The binder covers a patch of a bacterial glutaredoxin domain-containing protein that is part loop and part helix. At one side, a threonine-bearing loop runs through a cysteine into the start of a helix. At the other lies the face of a second helix, and between them is a loop carrying a methionine and a valine. The binder is a nanobody, numbered sequentially along its chain rather than by an antibody scheme. All structures and binding effects described here come from computation, and none has been measured in a laboratory.

Target sequence: MTQPKQYIIYSTPTCGYCRLLKDWLTEQGVAFENVDVAMDPKRGQEMIQKTGQMGVPVSLITLADNREEIILGFDQRRIAALLGLPR

Starting nanobody: EVQLVESGGGLVRAGGSLRLSCAASLRTSNYYILDMGWFRQDPGKEREFVAAIFWRDGITSYPDSVKGRFTISKDNARNAVYLQMNNLKPEDTAVYYCAVFLVGRGGADDQLYWGQGTQVTVSS

Modelled complex:
Amino acid sequence: MTQPKQYIIYSTPTCGYCRLLKDWLTEQGVAFENVDVAMDPKRGQEMIQKTGQMGVPVSLITLADNREEIILGFDQRRIAALLGLPR
Amino acid sequence: EVQLVESGGGLVRAGGSLRLSCAASLRTSNYYILDMGWFRQDPGKEREFVAAIFWRDGITSYPDSVKGRFTISKDNARNAVYLQMNNLKPEDTAVYYCAVFLVGRGGADDQLYWGQGTQVTVSS
Repeated sequence: MTQPKQYIIYSTPTCGYCRLLKDWLTEQGVAFENVDVAMDPKRGQEMIQKTGQMGVPVSLITLADNREEIILGFDQRRIAALLGLPR
Repeated sequence: EVQLVESGGGLVRAGGSLRLSCAASLRTSNYYILDMGWFRQDPGKEREFVAAIFWRDGITSYPDSVKGRFTISKDNARNAVYLQMNNLKPEDTAVYYCAVFLVGRGGADDQLYWGQGTQVTVSS
């Protein structure tokens, strides 16, 4: 497993897939920052500007080599491949 | 249940203007609108973000391809958004979709709804 330099999850408290994603990352020992876009519209604007996405969850991941990866939804397979996690 | 009703598309010459409208009908109080916006899509391509507006504070967002030419605005009383499209180019030709993101209450899950789309055609 490779810890990212930063993992931001854009979410709302009422998003079922956001909860599943956060639970899975916690199980895997991956640290993340949760951003509640319902409470923080400026961070919601940030999400839309960077990703073109209105829906949540959205993961913005900064890898150890400083590459940024954007993952839409709870794409467990792609996140696992990116971070070297078991499937 | 939510219904989105779009209007205002059509055929216009390059350099012209169109104004799109979209109204959301919310049948229950289990949701509130977080934001509304517009996306566009050519056949065989992915849907492209065009404009969004956050419902409470009016924060807007646009990609560089339309910034300065397109303006989103809202009418809270009607649950409606408008897209003013100026200086239209042939590249703006697409089906334009209205979208609304609803935040759940009382155990309801969040939802993203899409309109049926309205055609915008810009001729040279």

In the starting model, the nanobody's CDR3 meets target residues T12, T14, C15 and G16 and extends over M54, G55 and V56. CDR1 lies against the target's V37, A38 and M54, while CDR2 and nearby framework residues cover the helix from P41 to Q49. Each candidate carries one or more replacements in the nanobody and is compared with the reference, the best design up to that point.

D110N, in CDR3, is predicted to bind worse than the starting design. The aspartate hydrogen-bonds to the target's T12 and T14, rests against T14 and C15, and pairs its backbone with that of T14. Asparagine keeps the bonds to both threonines but loses the backbone pairing and the close fit against T14. The binder's G104 gains a backbone hydrogen bond to T14, which apparently does not compensate.

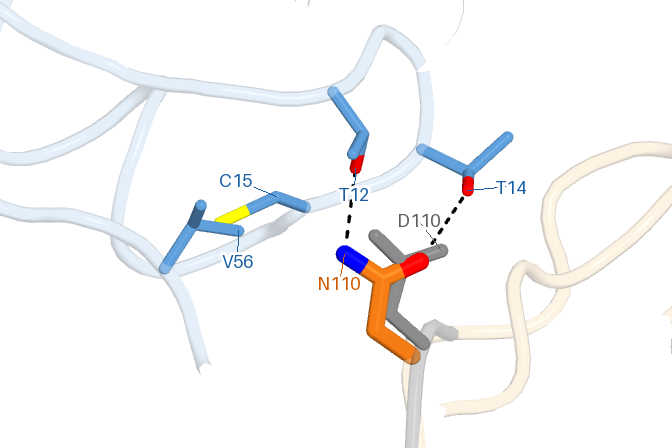
D110N beside target residues T12, T14, C15 and V56, with the old side chain in gray, the new one in orange and the target's residues in blue. Each close-up shows one of several predicted models, with close polar atoms joined by dashes; the text follows the consensus of the predictions, so the two can differ.

D109V, one position earlier, is expected to reduce affinity. D109 forms a hydrogen bond with the backbone of the target's G16, near the start of a helix, where exposed amide groups often suit a carboxylate. Valine cannot make that bond and only grazes T14 and G16. The neighboring D110 also loses its backbone pairing with T14, so the cost seems to spread along the binder's loop.

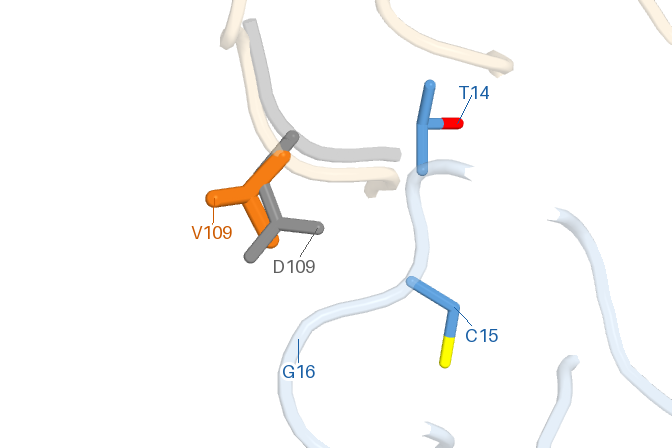
D109V with target residues T14, C15 and G16.

S61I, in CDR2, gives a poorer predicted binder. The serine hydrogen-bonds to the target's Q49, whereas isoleucine lies against Q45, I48 and Q49 without a polar link. Elsewhere, the binder's F54 loses contact with P41 and its I59 with K42. The extra bulk may be nudging CDR2 away from the beginning of that helix.

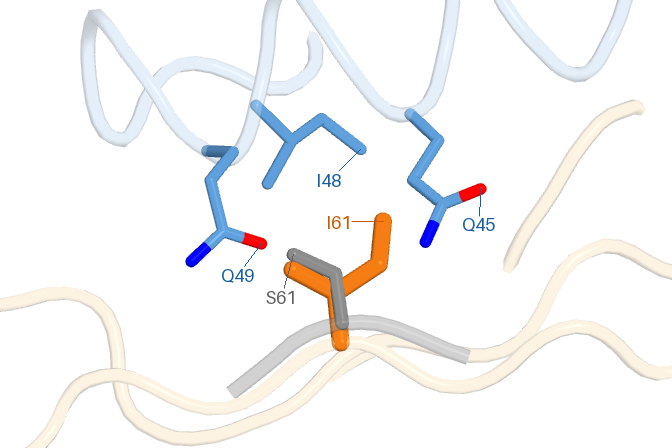
S61I with target residues Q45, I48 and Q49.

Together, M36Y in CDR1 and A99M and D109S in CDR3 are predicted to diminish binding greatly. In the reference, M36 brushes the target's M54, A99 sits against it, and D109 bonds to G16. The candidate cannot be placed reliably on the target, so its contacts are unknown. Two larger side chains near M54 could cause crowding, but no single replacement can be blamed.

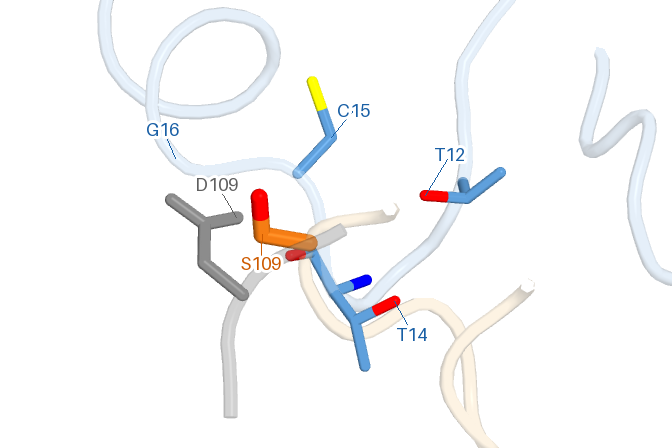
D109S with target residues T12, T14, C15 and G16, the variant overlaid on the earlier design's pose.

With G104Y in CDR3, the nanobody is predicted to bind worse. Tyrosine, like glycine, makes only glancing contact with the target's T14. The binder's A52 gains contact with M54 and its R56 a hydrogen bond to the A38 backbone, but F54 leaves P41, and D110 loses both its backbone pairing and its close fit with T14. Glycine's flexibility may help CDR3 settle against the threonine loop.

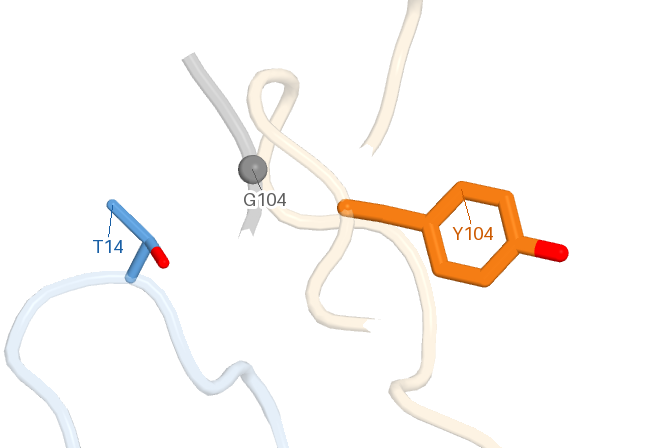
G104Y with target residue T14.

D110L is expected to reduce affinity sharply. No dependable binding arrangement emerges for this candidate. Leucine is close to aspartate in size, but its side chain cannot hydrogen-bond to the target's T12 or T14, and the likely cause is a nonpolar group placed where two hydroxyls need partners.

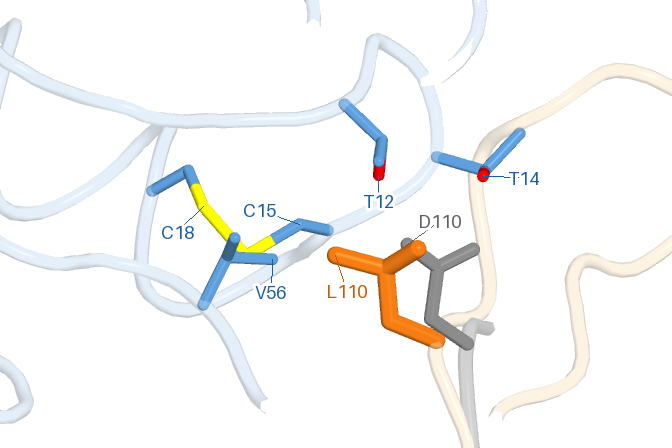
D110L with target residues T12, T14, C15, C18 and V56, the variant overlaid on the earlier design's pose.

D110S leaves predicted affinity about the same. Serine preserves the bonds to the target's T12 and T14 and the backbone pairing, and adds a bond to the T14 backbone, though it no longer fits closely against T14 and C15. The binder's F54 reaches Q45, F101 reaches T12, and G104 bonds to T14. Negative charge therefore appears dispensable here, and hydrogen-bond geometry may be what separates serine from asparagine. The reference keeps its aspartate.

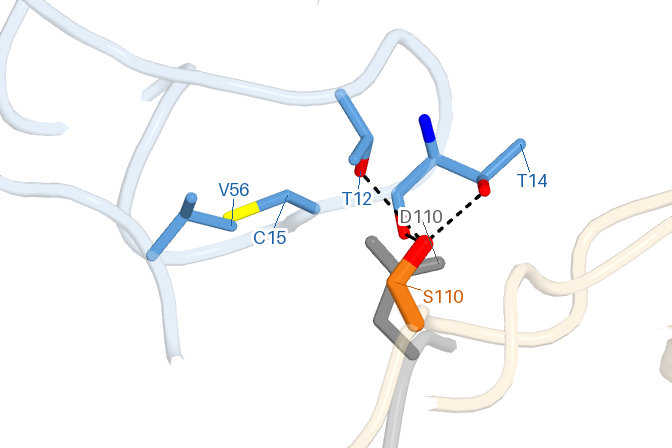
D110S with target residues T12, T14, C15 and V56.

D109K makes a much poorer predicted binder. The bond to the target's G16 disappears, lysine finds no stable partner, and D110 again loses its backbone pairing with T14. Valine causes the same losses at lower cost, which suggests that a long, positive side chain is especially unsuited to the partial positive charge at the start of a helix.

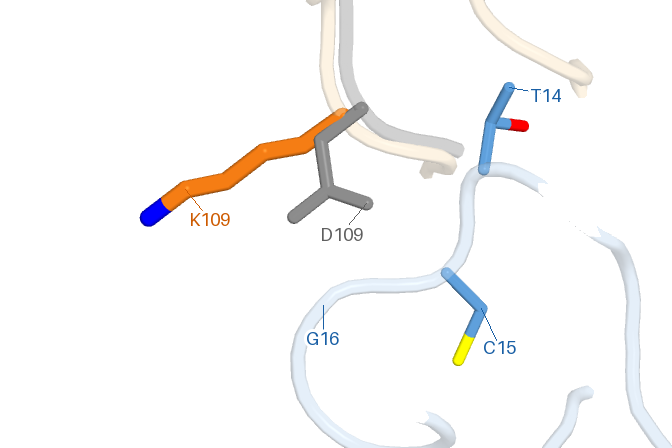
D109K with target residues T14, C15 and G16.

L112F, in CDR3, is predicted to boost binding. Leucine only skims the target's M54 and G55, while phenylalanine settles against both, and the binder's A52 also comes into contact with M54. Aromatic rings pair well with methionine and can lie close to glycine, so the ring plausibly fills space that leucine leaves open. This candidate becomes the reference.

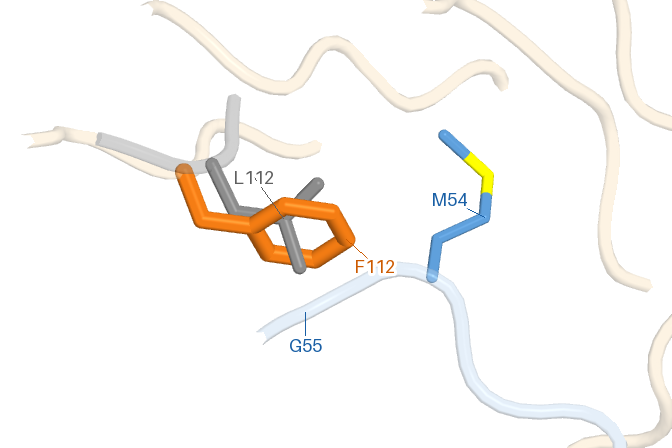
L112F with target residues M54 and G55.

D35I, in CDR1, is expected to enhance affinity. In the current reference, the aspartate has only marginal contact with the target's I48 and M54. Isoleucine fits against M54, and the binder's F54 gains contact with Q45. The benefit probably comes from exchanging a charge, which is costly to bury beside nonpolar residues, for a hydrocarbon side chain. D35I is carried forward alongside L112F.

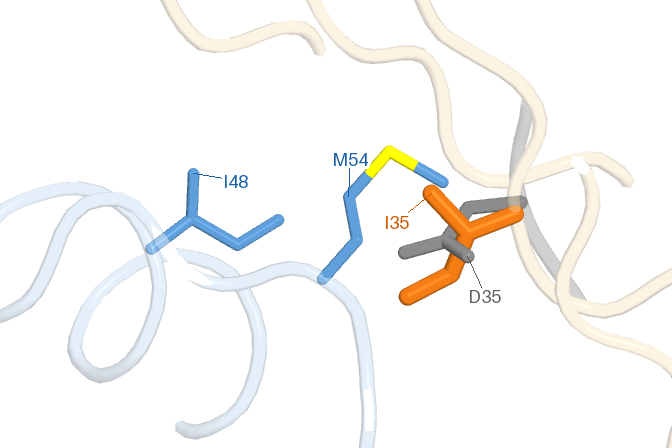
D35I with target residues I48 and M54.

Combining F54I and D57E in CDR2 with A99V in CDR3 yields a better predicted binder. Each new residue keeps its predecessor's partners on the target: I54 lies along P41, G44, Q45 and I48, E57 meets P41, and V99 meets M54. The only new contact is between the binder's A52 and I48. A snugger fit is possible, but the contacts explain little and the credit cannot be divided. All three replacements enter the reference.

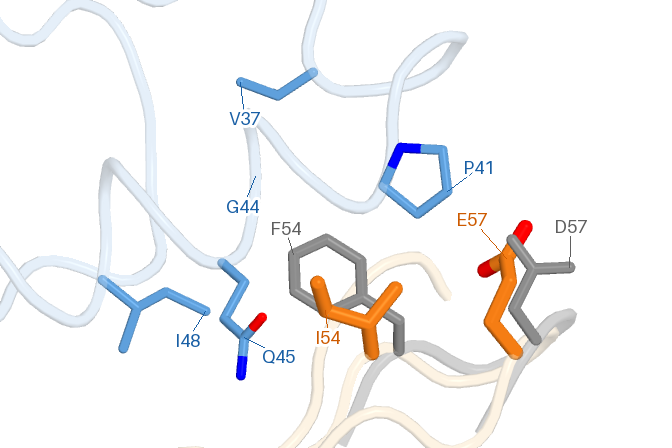
F54I and D57E with target residues V37, P41, G44, Q45 and I48.

The candidate with E57V, G104T and D110S is predicted to bind far worse. V57 still touches the target's P41, although the binder's I59 no longer does, and T104 remains at the fringe of T14. S110 hydrogen-bonds to T14 but lacks the aspartate's bond to T12, its backbone pairing and its close fit with T14 and C15. Since D110S alone is neutral in the starting design, the companion replacements or the changed background probably contribute.

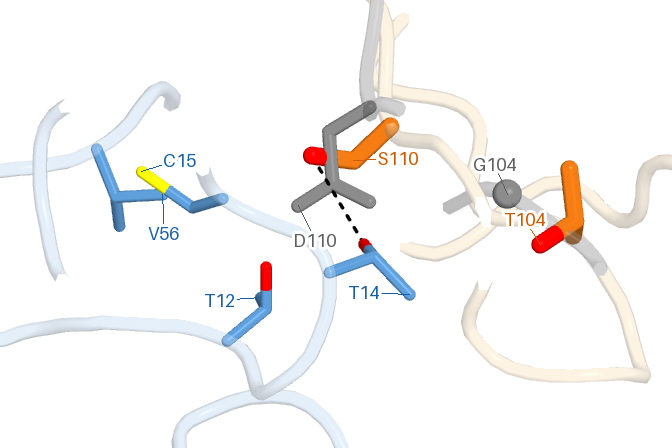
D110S and G104T with target residues T12, T14, C15 and V56.

I54F, I59V and F101D together are expected to reduce affinity substantially. The restored F54 covers the same helix residues as isoleucine, while the shorter V59 keeps the target's Q45 and loses P41. In CDR3, F101 lies against T12, G55 and V56, but aspartate just brushes M54 and G55. The binder's L34 also loses V37, and I35 and A52 lose I48. A charge on this largely nonpolar surface is a reasonable suspect, though it is not tested alone.

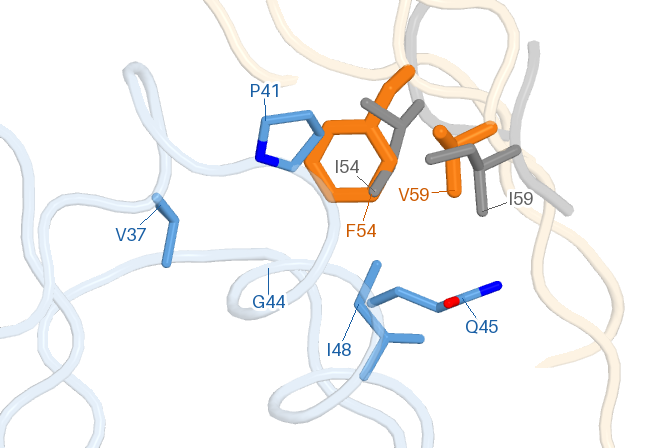
I54F and I59V with target residues V37, P41, G44, Q45 and I48.

G37E in CDR1, combined with S61G and D110S, is predicted to diminish binding severely. The nanobody adopts a different pose. Its G37 lies at the edge of the target's M54, whereas E37 touches C15 and bonds to the backbones of G16 and Y17. Position 61 moves from I48, its partner in this reference, to faint contact with Y17, and position 110 leaves the threonine loop for A38. The new bonds come with a rearranged interface, and the responsible replacement is not isolated.

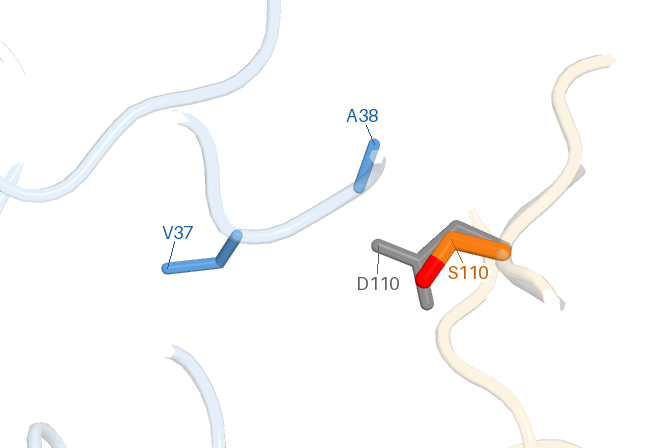
D110S with target residues V37 and A38, the old binder overlaid on the new pose.

A candidate carrying L34W, D110Y and F112Y is a far poorer predicted binder. Its position on the target is too uncertain to assign contacts. All three side chains grow at sites already occupied: L34 against the target's V37 and A38, D110 against the threonine loop, and F112 against M54 and G55. Crowding is plausible at any of them.

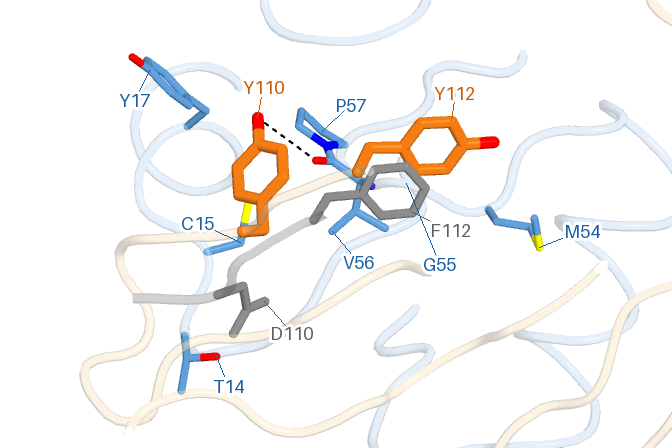
D110Y and F112Y with target residues T14, C15, Y17, M54, G55, V56 and P57.

L34I, in CDR1, is expected to reduce affinity. Leucine touches both V37 and A38 on the target, but isoleucine keeps only A38, and the binder's I54 loses contact with I48. The two side chains are isomers, so shape is the likely explanation: leucine branches farther from the backbone and seems better able to reach V37.

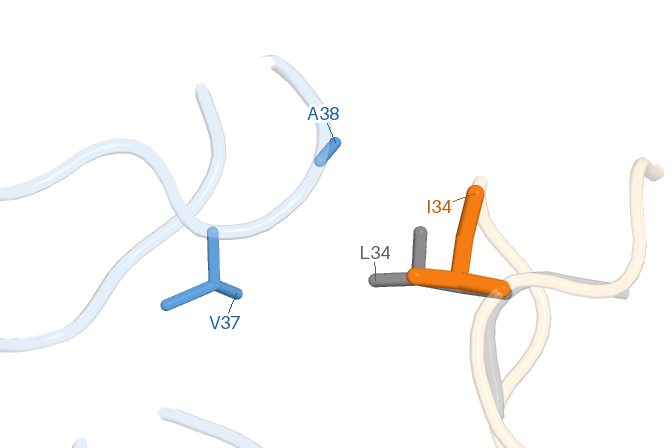
L34I with target residues V37 and A38.

G104Y, now made in the current reference, is predicted to bind worse. As before, neither glycine nor tyrosine makes more than slight contact with the target's T14. The binder's D109 regains a bond to G16 that this reference lacks, while D110 loses contact with C15. In both backgrounds the ring adds no real contact of its own and D110 is disturbed, consistent with an effect on loop shape.

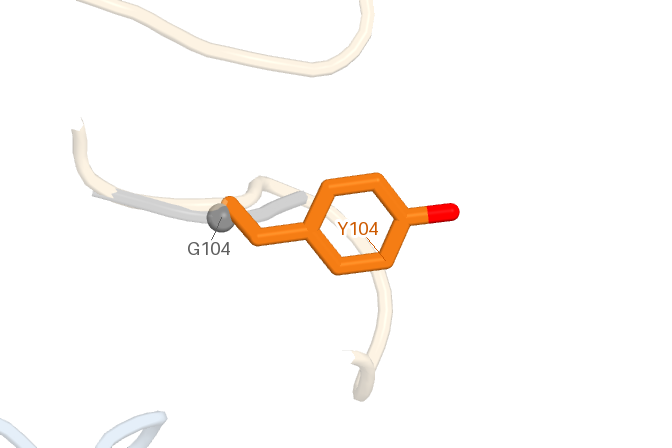
G104Y, with no target residue near enough to be drawn.

With F101L, predicted binding is essentially unchanged. Phenylalanine spans the target's T12, G55 and V56, and leucine retains only V56. This suggests that nonpolar contact with V56 is the useful part and that an aromatic ring is optional. The reference keeps F101.

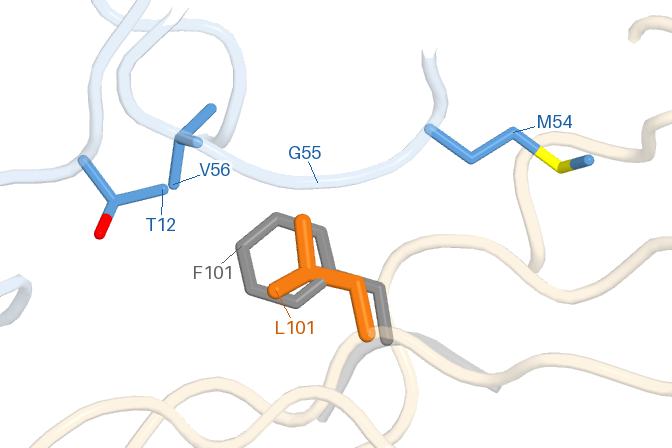
F101L with target residues T12, M54, G55 and V56.

The best design overall carries D35I, F54I, D57E, A99V and L112F. It is predicted to bind far better than the starting nanobody, and its interface is modelled with confidence.

Final nanobody: EVQLVESGGGLVRAGGSLRLSCAASLRTSNYYILIMGWFRQDPGKEREFVAAIIWREGITSYPDSVKGRFTISKDNARNAVYLQMNNLKPEDTAVYYCVVFLVGRGGADDQFYWGQGTQVTVSS

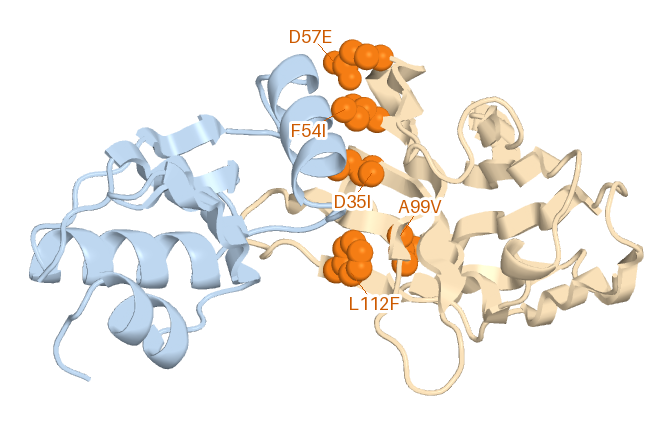
The whole final complex, with the target in pale blue, the binder in pale orange and the side chains that differ from the start as orange spheres.

For this target, the predictions favor a nonpolar enclosure around M54 and neighboring I48. Binder residues I35, F39, F49, A52, V99 and F112 form it, with the clearest evidence for isoleucine at 35 and phenylalanine at 112. Around it, they favor leucine at 34 against the target's V37 and A38, and phenylalanine or leucine at 101 against V56. Along the helix, the binder's I54, E57 and I59 cover P41, and the backbones of T60 and Y62 bond to Q45 and Q49, although the support for I54, E57 and V99 is only as a group.

At the target's T12 and T14, the predictions favor a small hydrogen-bonding residue at binder position 110 that preserves the backbone pairing. Aspartate is the safer choice, with serine matching it only as a lone replacement in the starting design. They also favor keeping G104, S61 and D109, even though the final model shows no bond from D109 to G16. The replacements to avoid are leucine or asparagine at 110, valine and especially lysine at 109, tyrosine at 104, and isoleucine at 34 or 61.